A surface that mixes carboxylates, exposed backbone and a small hydrophobic patch poses a chemical problem: a binder must cover the nonpolar atoms while replacing the water it strips from the polar ones. Here that surface is formed by helices and the C-terminal tail of an Activator of Hsp90 ATPase 1 family protein from Actinomycetes.

Target: MLHGALRQPPQGPRPARPPRPYRGGEPVTRPRPTGLTKDAGYEIGVSRTLPLPPGTLWRYITGPEGLALWLGRDADITPERGSAYRTGDGTTGEVRGYHEGSRIRLTHRPPGSDQESTVQMTVTPRGEKSLLRFHQERLTSGAEREDRRRHWQSVMDEVTGALLPEGNR

Starting antibody Fv: VH: EVQLVESGGGLVQPGGSLRLSCAASGFFAELSNLHWVRQAPGKGLEWVGALHIEGGPKYNSNLKSRFTISRDTSKNTVYLQMNSLRAEDTAVYYCARFYNPKARRGRGYWGQGTLVTVSS VL: DIQMTQSPSSLSASVGDRVTITCRASESISDRLSWYQQKPGKAPKLLIYNAKSLQSGVPSRFSGSGSGTDFTLTISSLQPEDFATYYCKQGKKKPLTFGQGTKVEIK

Predicted complex (target, then binder):
Amino acid sequence: MLHGALRQPPQGPRPARPPRPYRGGEPVTRPRPTGLTKDAGYEIGVSRTLPLPPGTLWRYITGPEGLALWLGRDADITPERGSAYRTGDGTTGEVRGYHEGSRIRLTHRPPGSDQESTVQMTVTPRGEKSLLRFHQERLTSGAEREDRRRHWQSVMDEVTGALLPEGNR
Amino acid sequence: EVQLVESGGGLVQPGGSLRLSCAASGFFAELSNLHWVRQAPGKGLEWVGALHIEGGPKYNSNLKSRFTISRDTSKNTVYLQMNSLRAEDTAVYYCARFYNPKARRGRGYWGQGTLVTVSS
Amino acid sequence: DIQMTQSPSSLSASVGDRVTITCRASESISDRLSWYQQKPGKAPKLLIYNAKSLQSGVPSRFSGSGSGTDFTLTISSLQPEDFATYYCKQGKKKPLTFGQGTKVEIK
């Protein structure tokens, strides 16, 4: 635990020191780990285990329908660090990391916004299942973080709806 | 643009066989849960079966294993193989995506249907 | 199999009328109920999912209610383009099953 010097969500006029309740997109009471740096801003993560092999999930989530759900309409990403992208919704950004089958990290600027954030999508094996995670950092306020939490939860519901079968068994 | 296009319908005699095709465009068929639904003339809708992303095909047990659903990923196409056809199988056959109800953006896409007529 | 019973089988109504269609499941399906609209010669179109959620692009005059076994589709002020046949579908248990349909006709 450290005051002021360690990562906390901002509160009031001091962006480096928030009070407490969140860690990685889930409400928590523990103030550690630092979670935020001055350069990272506010951040949020949302995750869910899905009953699909990692390769299948990766193909969906990086395919045209998956990208449309989490990145934007008509999104297409060149799998190379430094490549630029633009969605049909007007979002722009740059690929900052691309690890086939496991992770995409990219910058994210919505249309008409001066603000840039960083989005990371990961797929992690969990036995025969997969953990899908979305993380967004360099957000500008706690209010924006809460909006993004609702957004990523909604994206996760959409992905779940697209992939799970209707009806028991 | 997302589309589903059924084909392969037509006139067939009782006891015959017919294979229907559902060609998908704008998405990968093997990464979607695709369904066959039929509608006899002037009647309601009946679920025939589905091909899921994982776990293989599932069938309406009331159709007694006369139908088989399969996929050719190289053609992005799902098939309905119908055998031992009867007059009661006369219907328009639809291929459809039923979006999981949790989604806020529905993706209930249906093809135009293809007519199968079983008659002597 | 879960039986889905719609009422009425048909109805006549005028533009501007409030129309109510019911769907009853033979066992609980929680909120796994969808409503579809079908016009002659066309494939069904999704209106409502999860019993109450309005599909994107569907006018707000359509609404759904209910859970468990009893469900209702309401059209608050019928429009000329709403004359069609309406179906409910349960998505809880395979085989997936539809109601027999409700034809809404112009009076």

All structures and binding effects here are computed predictions, not experimental measurements. Numbering is sequential along each chain. The parent is the best design so far, initially this Fv.

## Variant 1

What heavy-chain Arg97Gly + Asn100Leu + Arg104Ile does to predicted binding is weaken it greatly. In the parent, Arg97 forms a salt bridge with target Glu65, while the backbones of Asn100 and Arg104 hydrogen-bond to target Gly161 and Glu158. Glycine cannot keep the bridge, a plausible cost, but the variant has no reliable modelled placement.

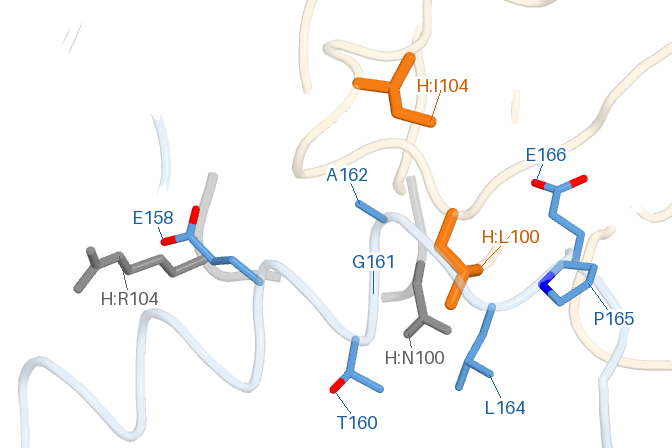
Heavy-chain Asn100Leu + Arg104Ile near target Glu158 and Gly161, with old side chains gray, new ones orange and target residues blue. Only one of the repeated predictions is pictured each time, with dashes for its possible hydrogen bonds; the description keeps to bonds found in a majority of the models.

## Variant 2

The predicted effect of heavy-chain Phe27Tyr + Glu54Asn with light-chain Lys94Leu is strongly detrimental. The parent's Phe27 rests against target Glu65, Glu54 hydrogen-bonds to target Thr56, and Lys94 bonds to the backbone of target Glu166 and Gly167. Leucine's side chain donates no hydrogen bonds, which may matter, though the new geometry is uncertain.

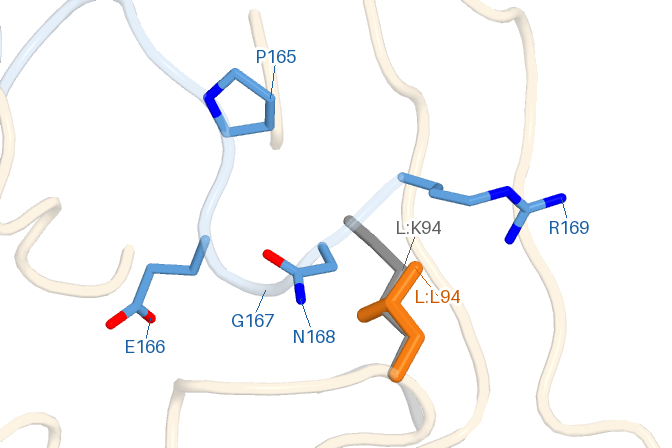
Light-chain Lys94Leu, overlaid on the parent's pose, beside target Glu166 and Gly167.

## Variant 3

Heavy-chain Gly26Ser + Ala103Leu with light-chain Lys93Asn appears to impair modelled binding severely. All three original residues only graze the target, and the variant cannot be placed with confidence, so the contacts do not explain the loss.

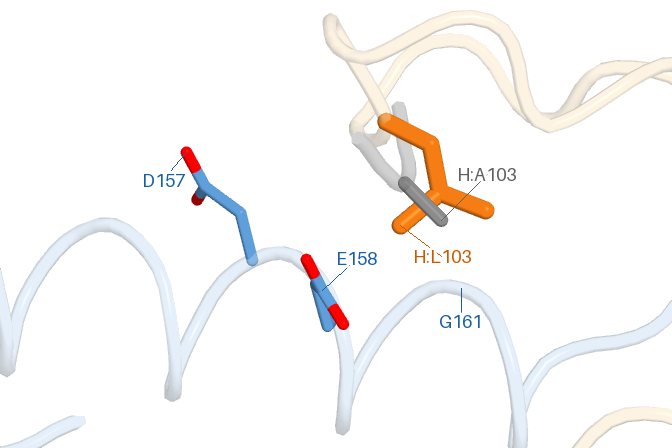
Heavy-chain Ala103Leu with target Asp157, Glu158 and Gly161.

## Variant 4

If heavy-chain Arg97Gly + Ala103Ser + Arg107Gly is introduced, the predicted verdict is a large impairment. Both arginines pair with target Glu65 in the parent, while Ala103 contributes little contact. Two glycines remove those charges and may loosen the loop, although no dependable structure confirms this.

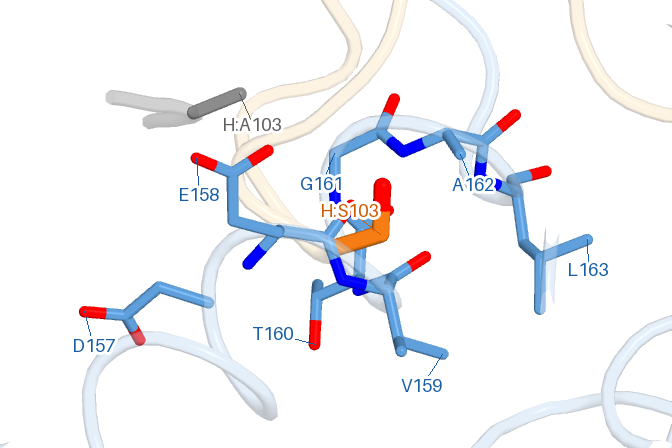
Heavy-chain Ala103Ser, overlaid on the parent's pose, near target Asp157 and Glu158.

## Variant 5

Against the target, heavy-chain Asn33Leu + Asn100Tyr with light-chain Gly91Asn makes for a far worse predicted binder. Each original residue hydrogen-bonds to target backbone: Asn33 at Leu163 and Leu164, Asn100 at Gly161, and Gly91 at Gly167. The new arrangement is unresolved, but leucine lacks the amide that suits Asn33 to this role.

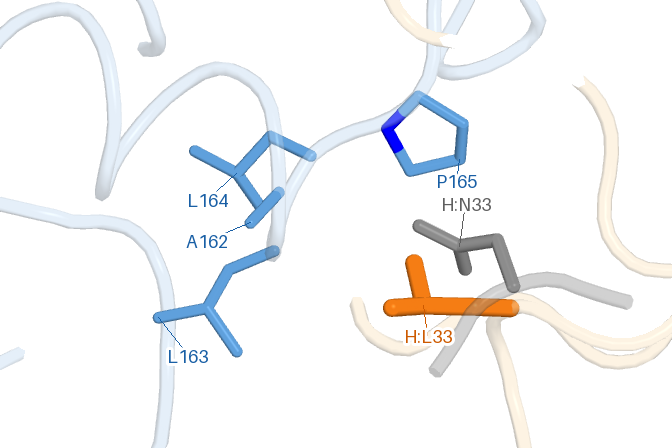
Heavy-chain Asn33Leu with target Leu163, Leu164 and Pro165.

## Variant 6

What heavy-chain Phe28Ser + Asn100Gly with light-chain Lys92Tyr does to predicted binding is strengthen it. The backbone hydrogen bond from light-chain position 92 moves from target Asn168 to Arg169, and the tyrosine also lies against that arginine, a common pairing for aromatic rings.

In the heavy chain, Ser28 makes no lasting contact and Gly100 loses the bond to target Gly161, but neighbouring Pro101 now meets target Glu65 and Leu69. Either region could account for the gain. This variant becomes the parent.

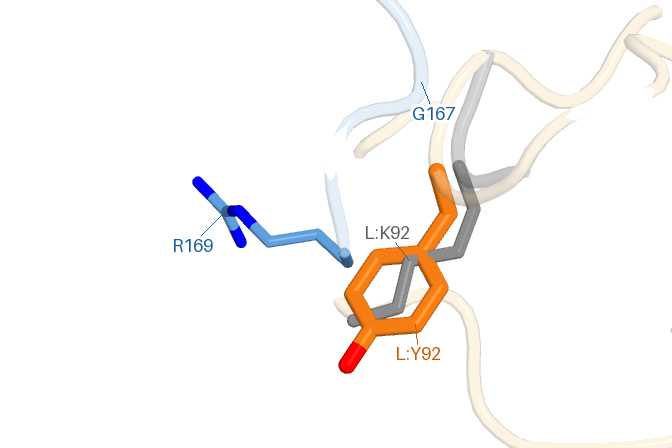
Light-chain Lys92Tyr with target Gly167 and Arg169.

## Variant 7

The effect of heavy-chain Leu31Val + Asn33Ala + Glu54Tyr on computed binding is very unfavorable. The binder shifts, and Val31 keeps target Tyr60 but leaves Arg59. Tyr54 bonds to the backbone of target Pro51 instead of to Thr56. Ala33 touches target Pro165 but gives up the asparagine's hydrogen bonds, possibly leaving target backbone unsatisfied.

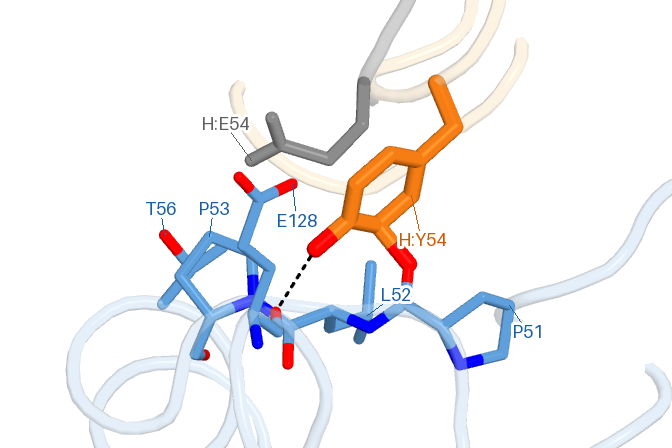
Heavy-chain Glu54Tyr with target Pro51, Leu52, Pro53 and Thr56.

## Variant 8

Heavy-chain His52Asn + Ile53Leu + Tyr99Arg appears to weaken predicted binding sharply. Asn52 and Leu53 preserve contact with target Pro165 and Leu163, but Arg99 only brushes target Glu166, where tyrosine packs. Heavy-chain Lys102 also approaches target Arg48, so lost packing and charge repulsion may both contribute.

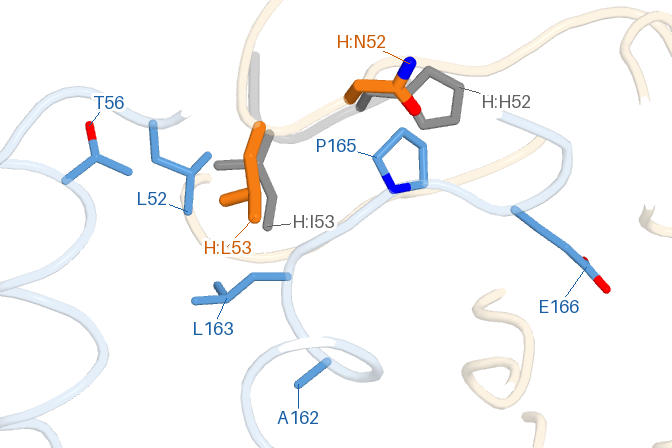
Heavy-chain His52Asn + Ile53Leu with target Leu52, Leu163 and Pro165.

## Variant 9

If heavy-chain Phe27His and light-chain Gly91His + Lys93Ile are introduced, much weaker binding is expected. Phe27 and Lys93 are peripheral in the parent, whereas Gly91 bonds backbone to backbone with target Gly167. That close approach may leave little room for a side chain, as in variant 5, but neither variant yields a trustworthy complex.

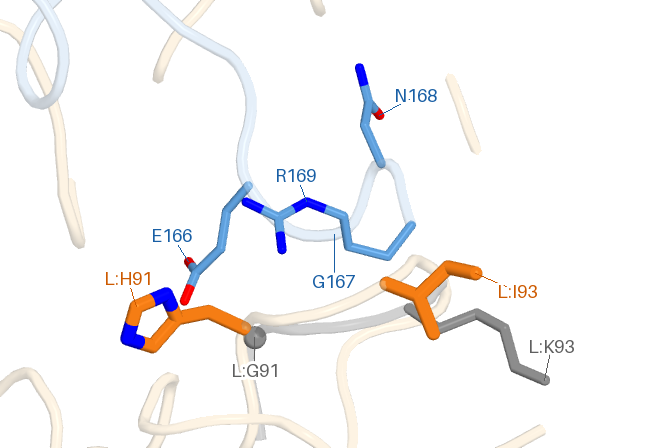
Light-chain Gly91His + Lys93Ile, overlaid on the parent's pose, along target Glu166 to Arg169.

## Variant 10

Heavy-chain His35Trp with light-chain Tyr92Asn + Leu96Gly makes for a worse predicted binder. Trp35, like histidine, hardly reaches target Glu166. Asn92 hydrogen-bonds to target Arg169 without the ring's packing, and Gly96 loses leucine's contact with target Glu166. Thinner cover over the tail is a likely cause.

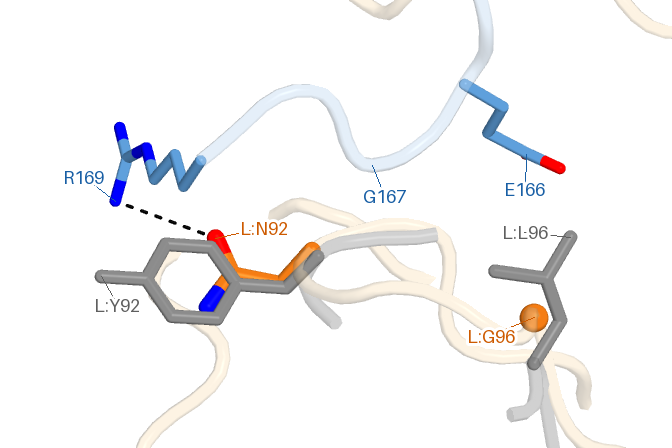
Light-chain Tyr92Asn + Leu96Gly with target Glu166, Gly167 and Arg169.

## Variant 11

What heavy-chain Leu31Asp + Arg97His with light-chain Tyr92Ser does to modelled binding is weaken it drastically. Asp31 abandons target Arg59 and Tyr60, His97 loses the salt bridge to target Glu65, and Ser92 merely skims the tail. The binder shifts, and heavy-chain Glu30 and Asn33 lose polar contacts too, so no single substitution can be blamed.

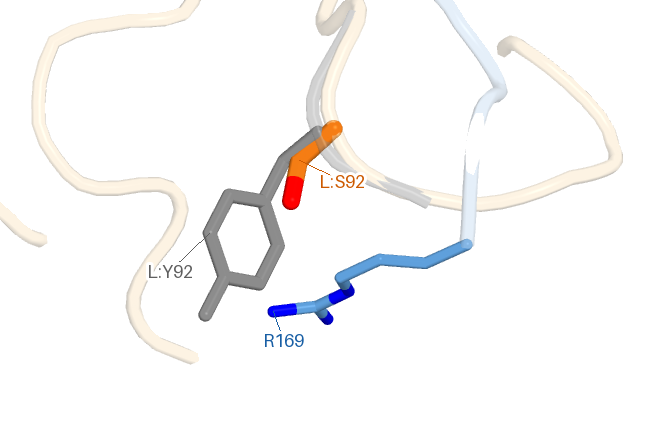
Light-chain Tyr92Ser beside target Arg169, with the parent overlaid on the new pose.

## Variant 12

The predicted effect of heavy-chain Ile53Val + Lys102Glu + Arg104Ser is favorable. Val53 retains contact with target Leu163. Arg104 has no stable partner in the parent, whereas Ser104 hydrogen-bonds to target Glu158 through both backbone and hydroxyl, a good match for a carboxylate.

Position 102 moves from target Glu158 to Asp157 and Thr160. Removing positive charge beside an acidic helix seems unhelpful, so local fit may outweigh net charge here. All three substitutions pass into the new parent.

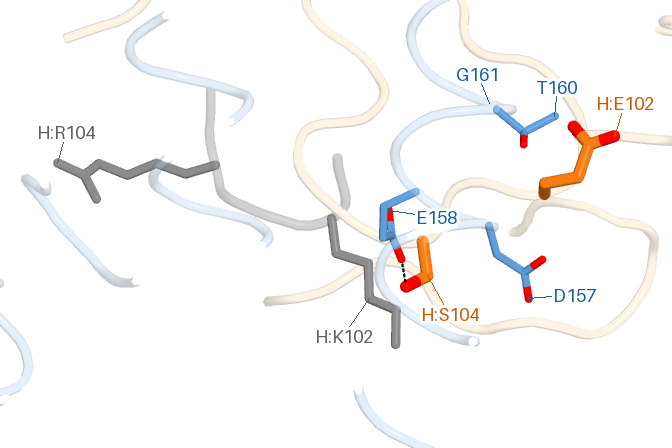
Heavy-chain Lys102Glu + Arg104Ser near target Asp157, Glu158 and Thr160, with the previous parent overlaid on the new pose.

## Variant 13

Heavy-chain Leu31Val + Arg105Asn with light-chain Lys89Val appears to impair computed binding greatly. In the parent, Leu31 lies against target Arg59 and Tyr60, Arg105 engages target Glu158, and Lys89 pairs with target Glu166. Valine cannot replace that salt bridge, a possible cause, though the new contacts are unknown.

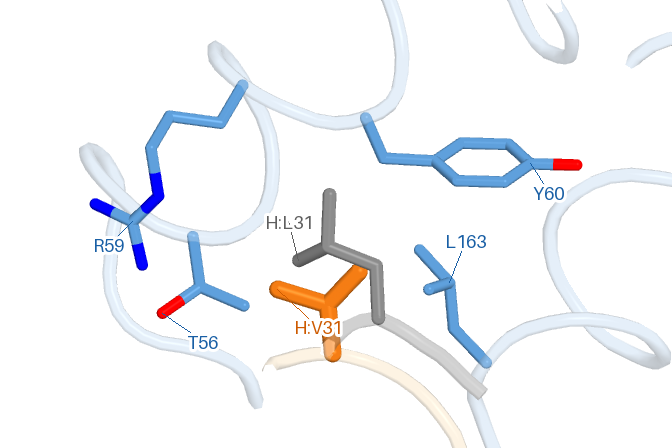
Heavy-chain Leu31Val, overlaid on the parent's pose, near target Arg59 and Tyr60.

## Variant 14

If heavy-chain Asn33Trp + Val53Arg + Arg105Asn is introduced, the prediction is severe impairment. The parent's Asn33 and Val53 meet target Leu163 by hydrogen bonding and packing, respectively. A bulky ring and a charge may fit poorly there, but no convincing placement emerges to test this.

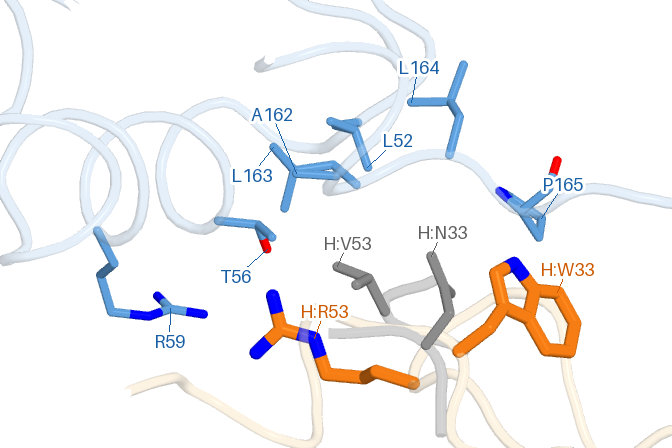
Heavy-chain Asn33Trp + Val53Arg, overlaid on the parent's pose, around target Leu163 and Pro165.

## Variant 15

Against the target, heavy-chain Ala103Ile + Ser104Leu with light-chain Leu96Phe makes for a worse modelled binder. Phe96 keeps target Glu166 and adds Gly167, but the binder moves. Ile103 leaves target Gly161, and Leu104 trades hydrogen bonds to target Glu158 for packing against Glu65 and Ala68, apparently a poor exchange.

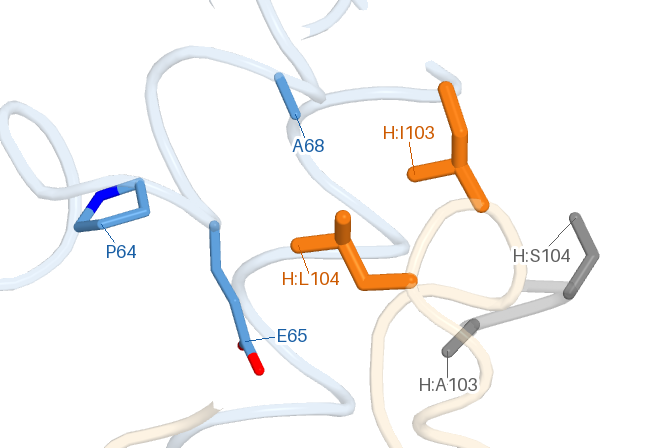
Heavy-chain Ala103Ile + Ser104Leu near target Pro64, Glu65 and Ala68, with the parent overlaid on the new pose.

## What the target wants

Variant 12 is the best design, predicted to bind far better than the start. It carries heavy-chain Phe28Ser + Ile53Val + Asn100Gly + Lys102Glu + Arg104Ser and light-chain Lys92Tyr.

Final design: VH: EVQLVESGGGLVQPGGSLRLSCAASGFSAELSNLHWVRQAPGKGLEWVGALHVEGGPKYNSNLKSRFTISRDTSKNTVYLQMNSLRAEDTAVYYCARFYGPEASRGRGYWGQGTLVTVSS VL: DIQMTQSPSSLSASVGDRVTITCRASESISDRLSWYQQKPGKAPKLLIYNAKSLQSGVPSRFSGSGSGTDFTLTISSLQPEDFATYYCKQGYKKPLTFGQGTKVEIK

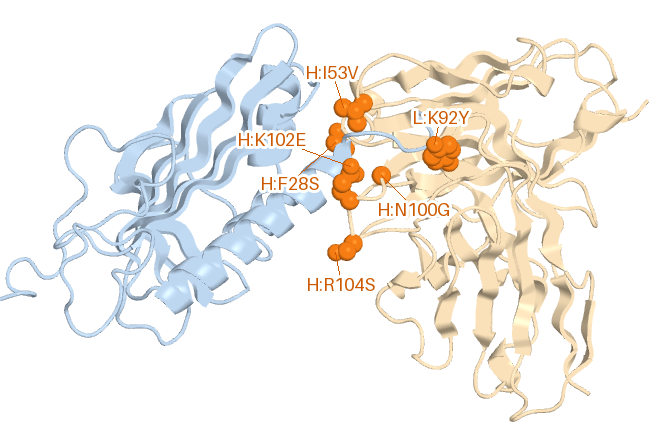
The final complex, with the target pale blue, the binder pale orange and side chains changed from the start as orange spheres.

The predictions favor specific charge pairs: heavy-chain Glu30 and Arg97 with target Arg59 and Glu65, and light-chain Lys89 with target Glu166. They favor aliphatic heavy-chain Leu31 and Val53 against target Tyr60 and Leu163, and small heavy-chain Gly100, Ala103 and Ser104 along target Glu158 to Gly161. Toward the tail, they favor hydrogen bonds to target backbone from heavy-chain Asn33 and light-chain Gly91, Tyr92 and Lys94, with packing from that tyrosine and light-chain Leu96.

Because substitutions always come in groups, lessons about single positions remain inferences. With that caution, the predictions argue against removing heavy-chain Arg97, shortening heavy-chain Leu31, placing hydrophobic residues at heavy-chain positions 33 or 104, and adding a side chain at light-chain Gly91.